Student: The target is a Candidatus Altarchaeales protein containing a transcriptional coactivator p15 (PC4) C-terminal domain.

Target sequence, possibly just one domain: MAYERRDDRRDDRRYEGRERVEYEVIKTDAVNYGNNKFLEIARKKVRGRENENEFVSISKGYFTPDGSKKYKEGLGFPADQNIVDDIIAKLSSVLQ

Starting nanobody: QVQLQESGGGLVQAGGSLRLSCAASGSIISNYQTGWYRQAPGKEREFVATIADNGQLFYADSVKGRFTISRDNAKNTVYLQMNSLKPEDTAVYYCAVTIYPGGAGSSPKEYWGQGTQVTVSS

This is the structural model for those sequences.
Amino acid sequence: MAYERRDDRRDDRRYEGRERVEYEVIKTDAVNYGNNKFLEIARKKVRGRENENEFVSISKGYFTPDGSKKYKEGLGFPADQNIVDDIIAKLSSVLQ
Amino acid sequence: QVQLQESGGGLVQAGGSLRLSCAASGSIISNYQTGWYRQAPGKEREFVATIADNGQLFYADSVKGRFTISRDNAKNTVYLQMNSLKPEDTAVYYCAVTIYPGGAGSSPKEYWGQGTQVTVSS
């Protein structure tokens, strides 16, 4: 079943998330946990744009019994080393 | 763009073995699932065995213990070793690759081979 939302109120389709924007995956990796769950971390860019539009996404999801992936939700932020370093430090900090 | 070519099908007696190969060419990126599916005459195509992008292996219940999927990344080739074949394994076997762009609302892209016939005689 295709998820569909008619975008008539979004005639201006210049930003991510409101239209079918295609992404190029530059690099991807994942943390697997539980029986079938994952957090997928990827660096992506919007197709047809310069590298200043690179971003990092973190997406959660799971594997179905046939090995297919289902994505539930995620978030994104600029592909900036300072942001990534701070996220890593704070992730470690919240476990203390 | 991914192109897939299956080989190794044929006629075999029940109890016999066959090894299918699926050679991939074209642009292969990370974050993909690959595997085997089959379709017998008059039936829907069904999952047989896959390798998820994390390397985990999945098998249909009907083939567990008899079939083994494996991958040689250097050759861009996926194999299906089929042992203890039964007449109900008779089908066209398809290799497929599913590439995941990732994220909620994203649409995976599927590439399929043309299929190879496996016929198991009693």
């Amino acid at each position: 079943m295709a998820y569909e939302r008619r975008d008539d109120r979004r005639d201006d389709r210049r930003y991510e998330g409101r239209e079918r924007v295609e992404y190029e995956v530059i690099k991807t990796d994942a943390v697997n946990y539980g029986n079938n769950k994952f957090l997928e971390i990827a660096r992506k860019k919007v197709r047809g744009r310069e590298n200043e539009n690179e971003f990092v996404s973190i997406s959660k999801g799971y594997f179905t019994p046939d090995g297919s992936k289902k994505y539930k939700e995620g978030l994104g932020f600029p592909a900036d080393q300072n942001i990534v370093d701070d996220i890593i430090a704070k992730l470690s900090s919240v476990l203390q | 763009q991914v192109q897939l070519q299956e080989s190794g099908g044929g006629l075999v007696q029940a109890g016999g073995s066959l090894r299918l190969s699926c050679a991939a060419s074209g642009s292969i990126i990370s974050n993909y699932q690959t595997g085997w599916y089959r379709q017998a005459p008059g039936k829907e195509r069904e999952f047989v065995a896959t390798i998820a992008d994390n390397g985990q292996l999945f098998y249909a219940d009907s083939v567990k213990g008899r079939f083994t999927i494996s991958r040689d990344n250097a050759k861009n080739t996926v194999y299906l070793q089929m042992n203890s074949l039964k007449p109900e394994d008779t089908a066209v076997y398809y290799c497929a690759v599913t590439i995941y762009p990732g994220g909620a609302g994203s649409s995976p892209k599927e590439y399929w081979g043309q299929g190879t016939q496996v016929t198991v005689s009693s």

Where is the site?

Tutor: Mainly on target strands, including Thr28, Glu40, Lys44, Phe63, Lys69 and Tyr71, and the loop at Pro65 and Asp66. Numbering runs sequentially along each chain, without an antibody scheme. All structures and binding effects here are computed, and none is measured.

Student: What comes of the binder swaps Gln56 to Ile, Ala104 to Phe and Gly105 to Ser?

Tutor: That design ranks lower than the start. In CDR3, Phe104 rests against target Tyr71, Glu73 and Gly74, where alanine made little contact, and Ser105 grazes target Arg20 and Tyr23. Position 56, in CDR2, stays unengaged. These contacts don't explain the drop.

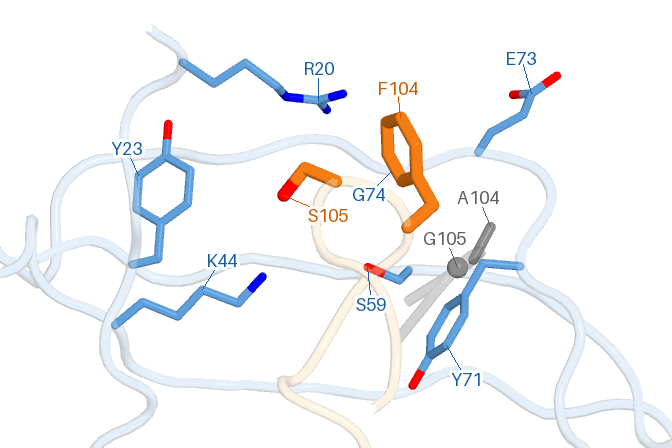
Ala104 to Phe and Gly105 to Ser near target Tyr23, Tyr71 and Glu73, with old side chains gray, new ones orange and target residues blue. The close-ups each come from a single predicted structure, whose polar contacts are dashed; a bond that most other predictions lack is treated as absent in the text.

Student: And Ile29 to Ser, Ser30 to Pro and Gly103 to Ser?

Tutor: This is predicted to bind more tightly and becomes the incumbent, the design later swaps build on. In CDR1, Pro30 sits against target Val25, whereas serine only brushed Thr28. Ser29 and Ser103 contribute little contact. The pose shifts: binder Asn31 adds a hydrogen bond to target Tyr71, Gln56 reaches target Asn32 and Phe63, and Asp53 leaves the like-charged target Glu40. Proline may stiffen the loop while covering a nonpolar spot, but no swap is isolated.

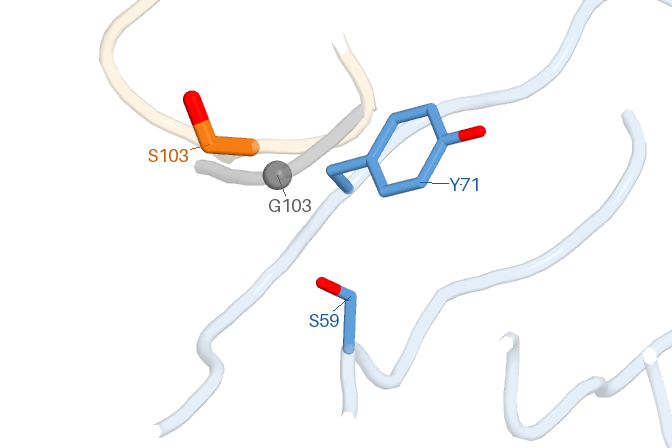
Gly103 to Ser, with target Ser59 and Tyr71.

Student: What about Pro30 to Ser, Asn31 to Ser and Pro108 to Glu?

Tutor: It ranks far lower, with no reliable pose. Pro108 had no stable contact, but Asn31 hydrogen-bonded to target Glu40, Lys69 and Tyr71. Serine may be too short to bridge them.

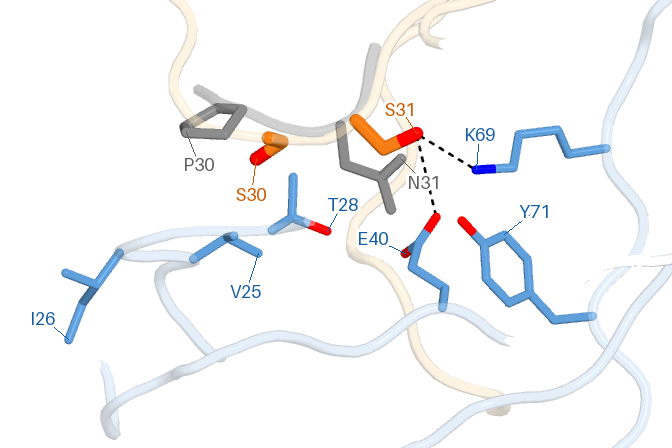
Asn31 to Ser and Pro30 to Ser, with target Val25, Glu40 and Lys69.

Student: Thr50 to Val, Gly102 to Pro and Ala104 to Thr?

Tutor: These are expected to reduce affinity sharply. Valine lacks the hydroxyl with which Thr50, in CDR2, bonded to the target's Asp66 backbone. The backbone bond at 102 moves from target Ser59 to Lys44, Thr104 only skims Tyr71, and the shifted pose costs Asn31 its hydrogen bonds.

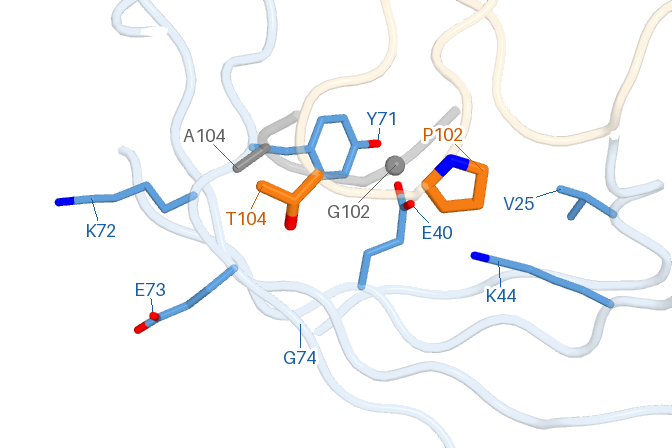
Ala104 to Thr and Gly102 to Pro, with target Lys44 and Tyr71.

Student: How do Asn31 to Thr, Gln56 to Arg and Ala104 to Leu fare?

Tutor: They are predicted to weaken binding greatly. Thr31 lies against target Val25 and Thr28 without asparagine's hydrogen bonds. Arg56 bonds to the target's Asn35 backbone instead of Asn32. Leu104 reaches more of the target, but the pose moves and binder Pro101 and Gly102 lose their backbone bonds.

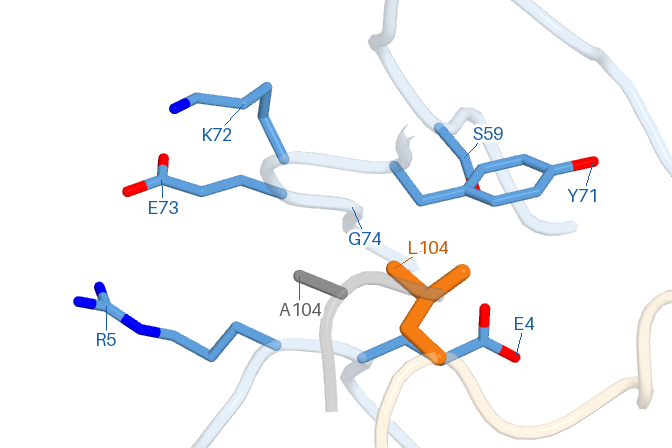
Ala104 to Leu, with target Ser59, Tyr71 and Glu73.

Student: Suppose Asn31 to Lys comes with Gly102 to Ser.

Tutor: The pair ranks lower. Ser102 adds bonds to target Glu40 and Lys44, but Lys31 hardly meets Thr28 and loses asparagine's bonds. An amide both donates and accepts hydrogen bonds, which probably suits this patch of mixed charge better than lysine does.

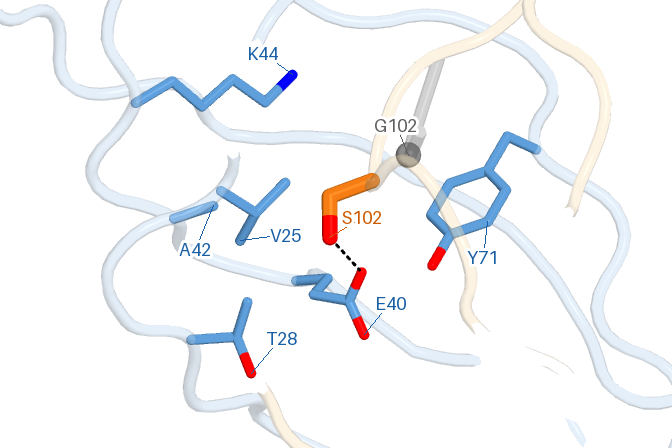
Gly102 to Ser, with target Glu40 and Lys44.

Student: Gly102 to Trp and Ser103 to Tyr?

Tutor: Much weaker binding is predicted, and the placement is uncertain. Gly102 brought the backbone close to target Ser59, while Ser103 just grazed Tyr71. Aromatic rings may crowd that approach.

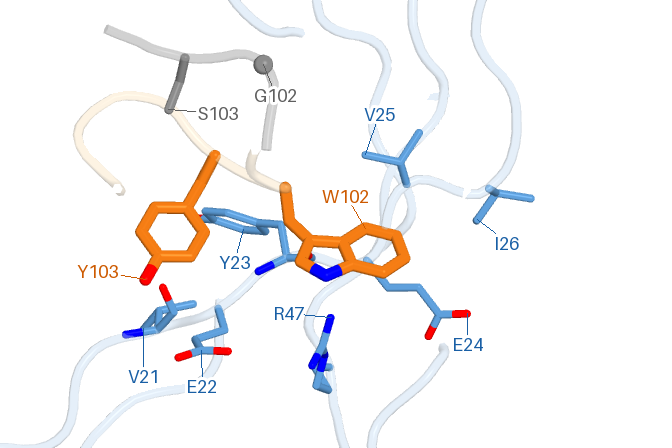
Gly102 to Trp and Ser103 to Tyr, overlaid on the incumbent's pose near target Tyr23 and Val25.

Student: What follows from Tyr100 to Met, Gly102 to Arg and Lys109 to Pro?

Tutor: The design ranks far lower and has no dependable pose. Tyr100, in CDR3, lay against target Lys69 and Tyr71 and bonded to the Lys69 backbone. Methionine has neither its ring nor its hydroxyl, and proline cannot keep Lys109's salt bridge to target Glu22.

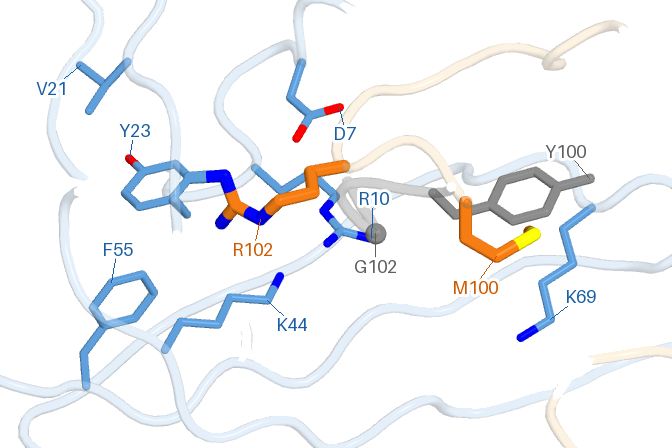
Gly102 to Arg and Tyr100 to Met, with target Tyr23, Lys44 and Lys69.

Student: And Tyr100 to Ile with Gly102 to Asp?

Tutor: A large loss of affinity is expected, with the pose unresolved. Isoleucine cannot mimic tyrosine's flat ring and polar tip, and aspartate puts charge where glycine approached target Ser59. Either could matter.

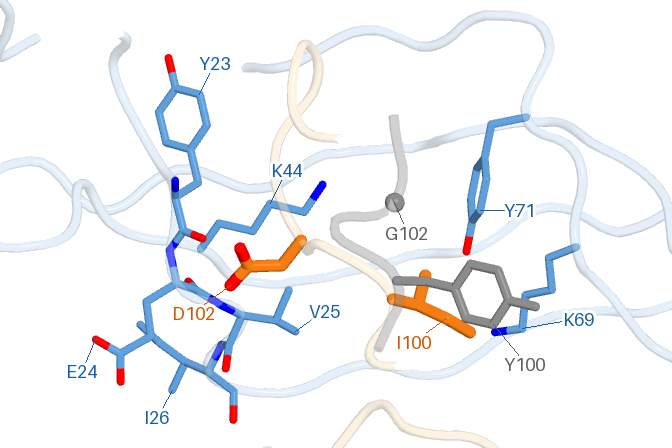
Tyr100 to Ile and Gly102 to Asp, overlaid on the incumbent's pose near target Lys44, Lys69 and Tyr71.

Student: Pro30 to Ala, Asn31 to Ser and Gly102 to Ser?

Tutor: This ranks far lower, without a trustworthy pose. Ser102 appeared earlier with a smaller drop, so suspicion falls on disturbing CDR1's hold on target Val25, Glu40 and Lys69.

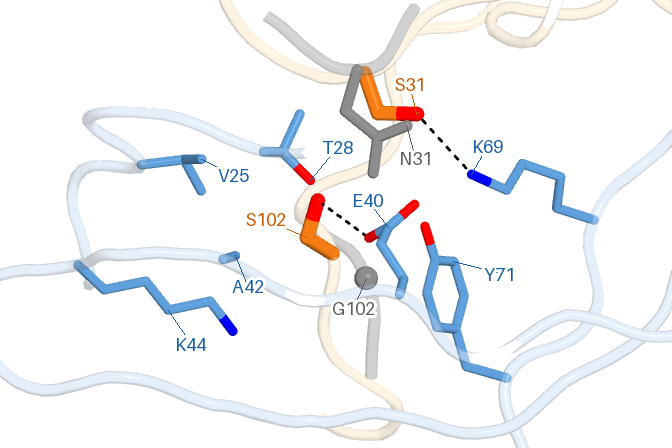
Gly102 to Ser and Asn31 to Ser, with target Glu40, Lys44 and Lys69.

Student: How about Phe58 to Thr, Tyr100 to Gly and Pro101 to Met?

Tutor: It is predicted to bind far more weakly, and no clear pose emerges. Phe58, in CDR2, covered target Phe63, Asp66 and Gly67. Removing its ring and Tyr100's probably strips packing from both sides of the site.

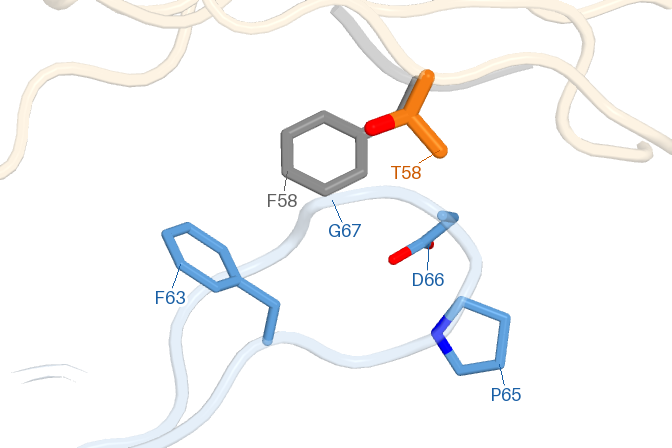
Phe58 to Thr, overlaid on the incumbent's pose near target Phe63, Asp66 and Gly67.

Student: Pro30 to Ser, Gln56 to Arg and Ala104 to Leu?

Tutor: Their design ranks much lower and cannot be placed reliably. The original residues met target Val25, Asn32 and Tyr71, respectively. Arg56 and Leu104 have accompanied a steep fall before, so their size may fit poorly.

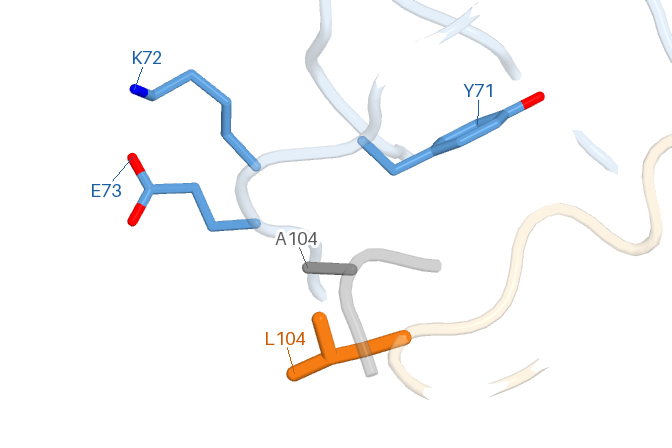
Ala104 to Leu, with target Tyr71, Lys72 and Glu73.

Student: What do Gln33 to Asn and Gly105 to Ser do?

Tutor: Together they are expected to enhance affinity, making this the incumbent. Asn33, in CDR1, keeps glutamine's bond to the target's Gly67 backbone, and position 105 still has no lasting contact. A shorter amide or a less flexible loop might help, but the contacts leave the gain unexplained.

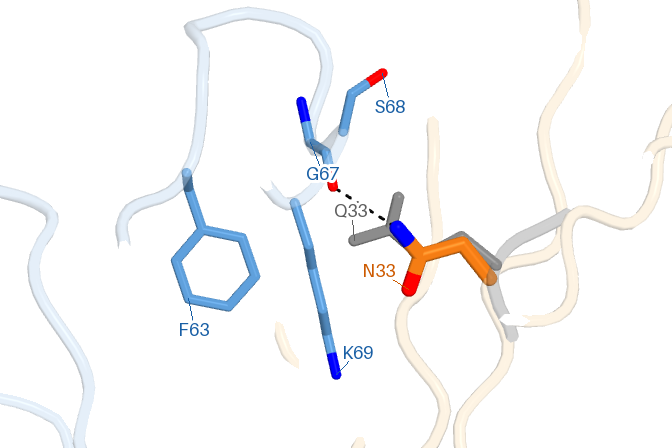
Gln33 to Asn, with target Gly67, Ser68 and Lys69.

Student: From there, Pro30 to Ile, Asp53 to Ser and Ala104 to Leu?

Tutor: That ranks far lower, with an uncertain pose. Asp53 only brushed target Thr28, so losing proline's fit on Val25, or enlarging alanine beside Tyr71, may matter more.

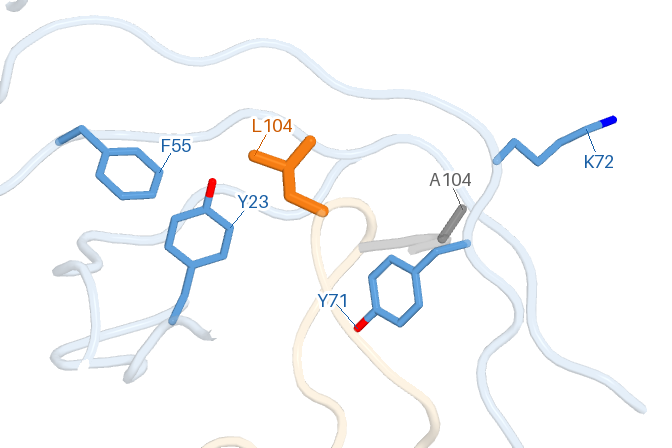
Ala104 to Leu, overlaid on the incumbent's pose near target Tyr71 and Lys72.

Student: Asp53 to Ala and Tyr100 to Trp?

Tutor: These are predicted to weaken binding severely, leaving no credible pose. Tyr100 fitted against target Ser68, Lys69 and Tyr71. Tryptophan is larger and lacks the hydroxyl, so being aromatic may not suffice, though the Asp53 swap could contribute.

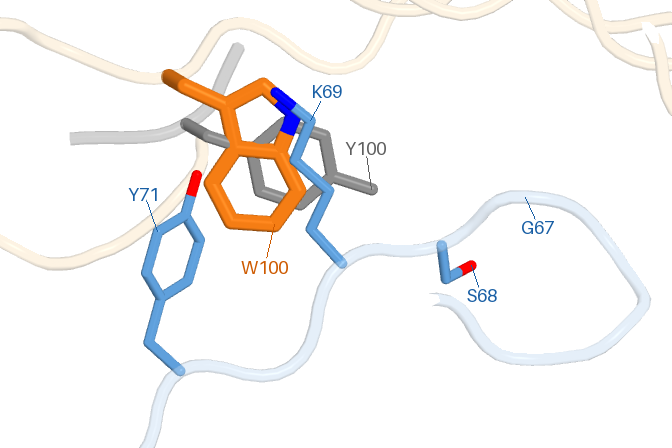
Tyr100 to Trp, overlaid on the incumbent's pose near target Ser68, Lys69 and Tyr71.

Student: And Asp53 to Ser with Phe58 to Asn?

Tutor: Again the design ranks far lower, its pose undetermined. Asparagine offers little to replace the ring lying on target Phe63. However, every design replacing Asp53 also falls steeply, so blame remains unclear.

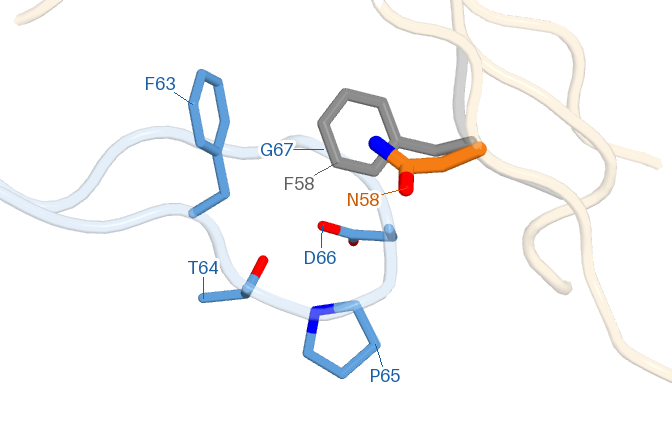
Phe58 to Asn, overlaid on the incumbent's pose near target Phe63 and Asp66.

Student: What happens with Asn31 to Leu, Asn33 to Leu and Ala104 to Val?

Tutor: Affinity is expected to drop greatly. Leu31 contacts target Val25, Thr28 and Glu40, Leu33 meets Gly67, and Val104 adds Glu73. But both amides' hydrogen bonds vanish, as do the backbone bonds of binder Pro101 and Gly102 when the pose shifts. Nonpolar packing seems a poor substitute.

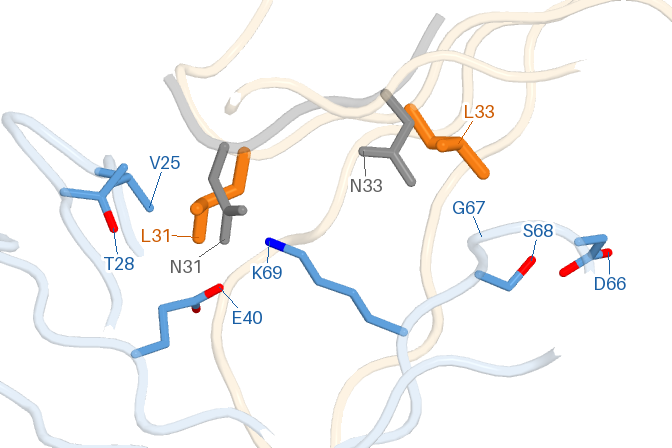
Asn31 to Leu and Asn33 to Leu, with target Thr28, Glu40 and Gly67.

Student: Asn31 to Asp, Gly102 to Lys and Ser103 to Asn?

Tutor: This ranks far lower and lacks a convincing pose. Aspartate cannot donate asparagine's bond to target Glu40 and may repel it, while Lys102 brings positive charge near target Lys44.

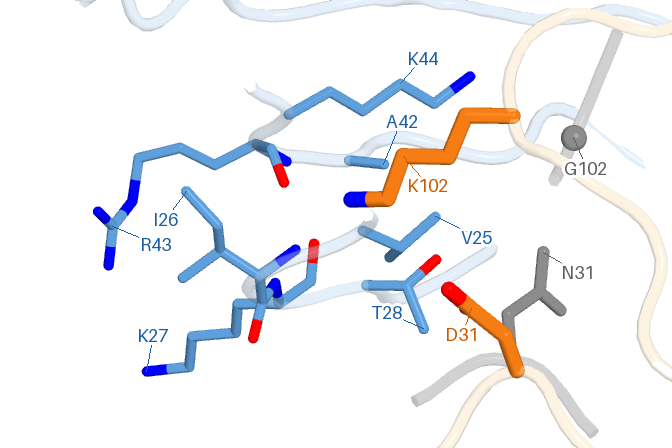
Gly102 to Lys and Asn31 to Asp, overlaid on the incumbent's pose near target Thr28 and Lys44.

Student: Pro30 to Ser, Ala104 to Val and Ser105 to Gly?

Tutor: It is predicted to bind more weakly. Ser30 contacts target Thr28 instead of Val25, Val104 adds Glu73, and Gly105 stays unengaged. Reversing earlier swaps at 30 and 105 may cost loop rigidity, though valine could also be responsible.

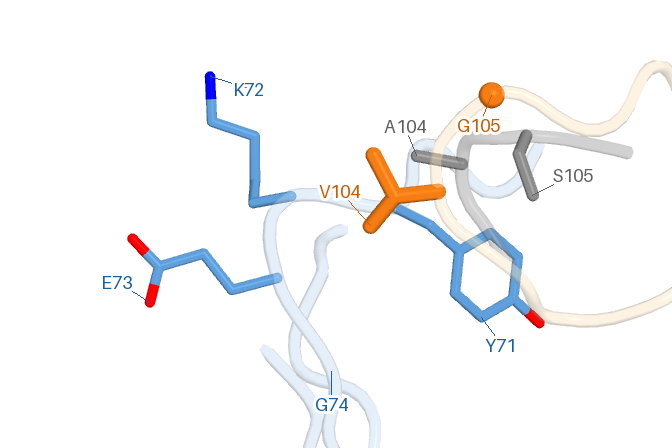
Ala104 to Val and Ser105 to Gly, with target Tyr71, Lys72 and Glu73.

Student: Which design is best overall?

Tutor: The incumbent carrying Ile29 to Ser, Ser30 to Pro, Gln33 to Asn, Gly103 to Ser and Gly105 to Ser. It ranks far higher than the start, with moderate confidence in its predicted interface.

Its sequence: QVQLQESGGGLVQAGGSLRLSCAASGSISPNYNTGWYRQAPGKEREFVATIADNGQLFYADSVKGRFTISRDNAKNTVYLQMNSLKPEDTAVYYCAVTIYPGSASSSPKEYWGQGTQVTVSS

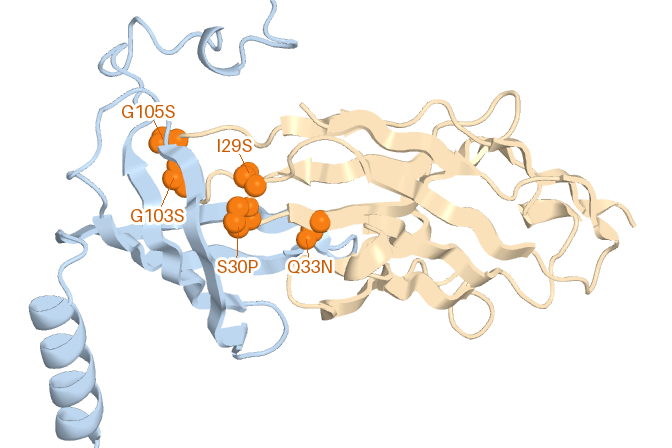
The final complex, target pale blue and binder pale orange, with side chains that differ from the start as orange spheres.

Student: So what does this target want?

Tutor: The predictions favor binder Asn31's neutral amide among target Glu40, Lys69 and Tyr71, with Pro30 on Val25. Binder Asn33 and Thr50 supply polar groups to the target backbone at Gly67 and Asp66, and Gln56 to Asn32. Aromatic packing comes from binder Phe47 on target Asp66, Phe58 on Phe63, and Tyr100 on Lys69 and Tyr71. Binder Pro101 and Gly102 make backbone bonds to target Lys44 and Ser59, with small Ala104 against Tyr71.

Since swaps always come in groups, individual preferences are inferences. Still, the predictions argue against bulk or charge at binder position 102, enlarging Ala104, replacing Phe58 or Tyr100, and trading hydrogen bonds for nonpolar contact.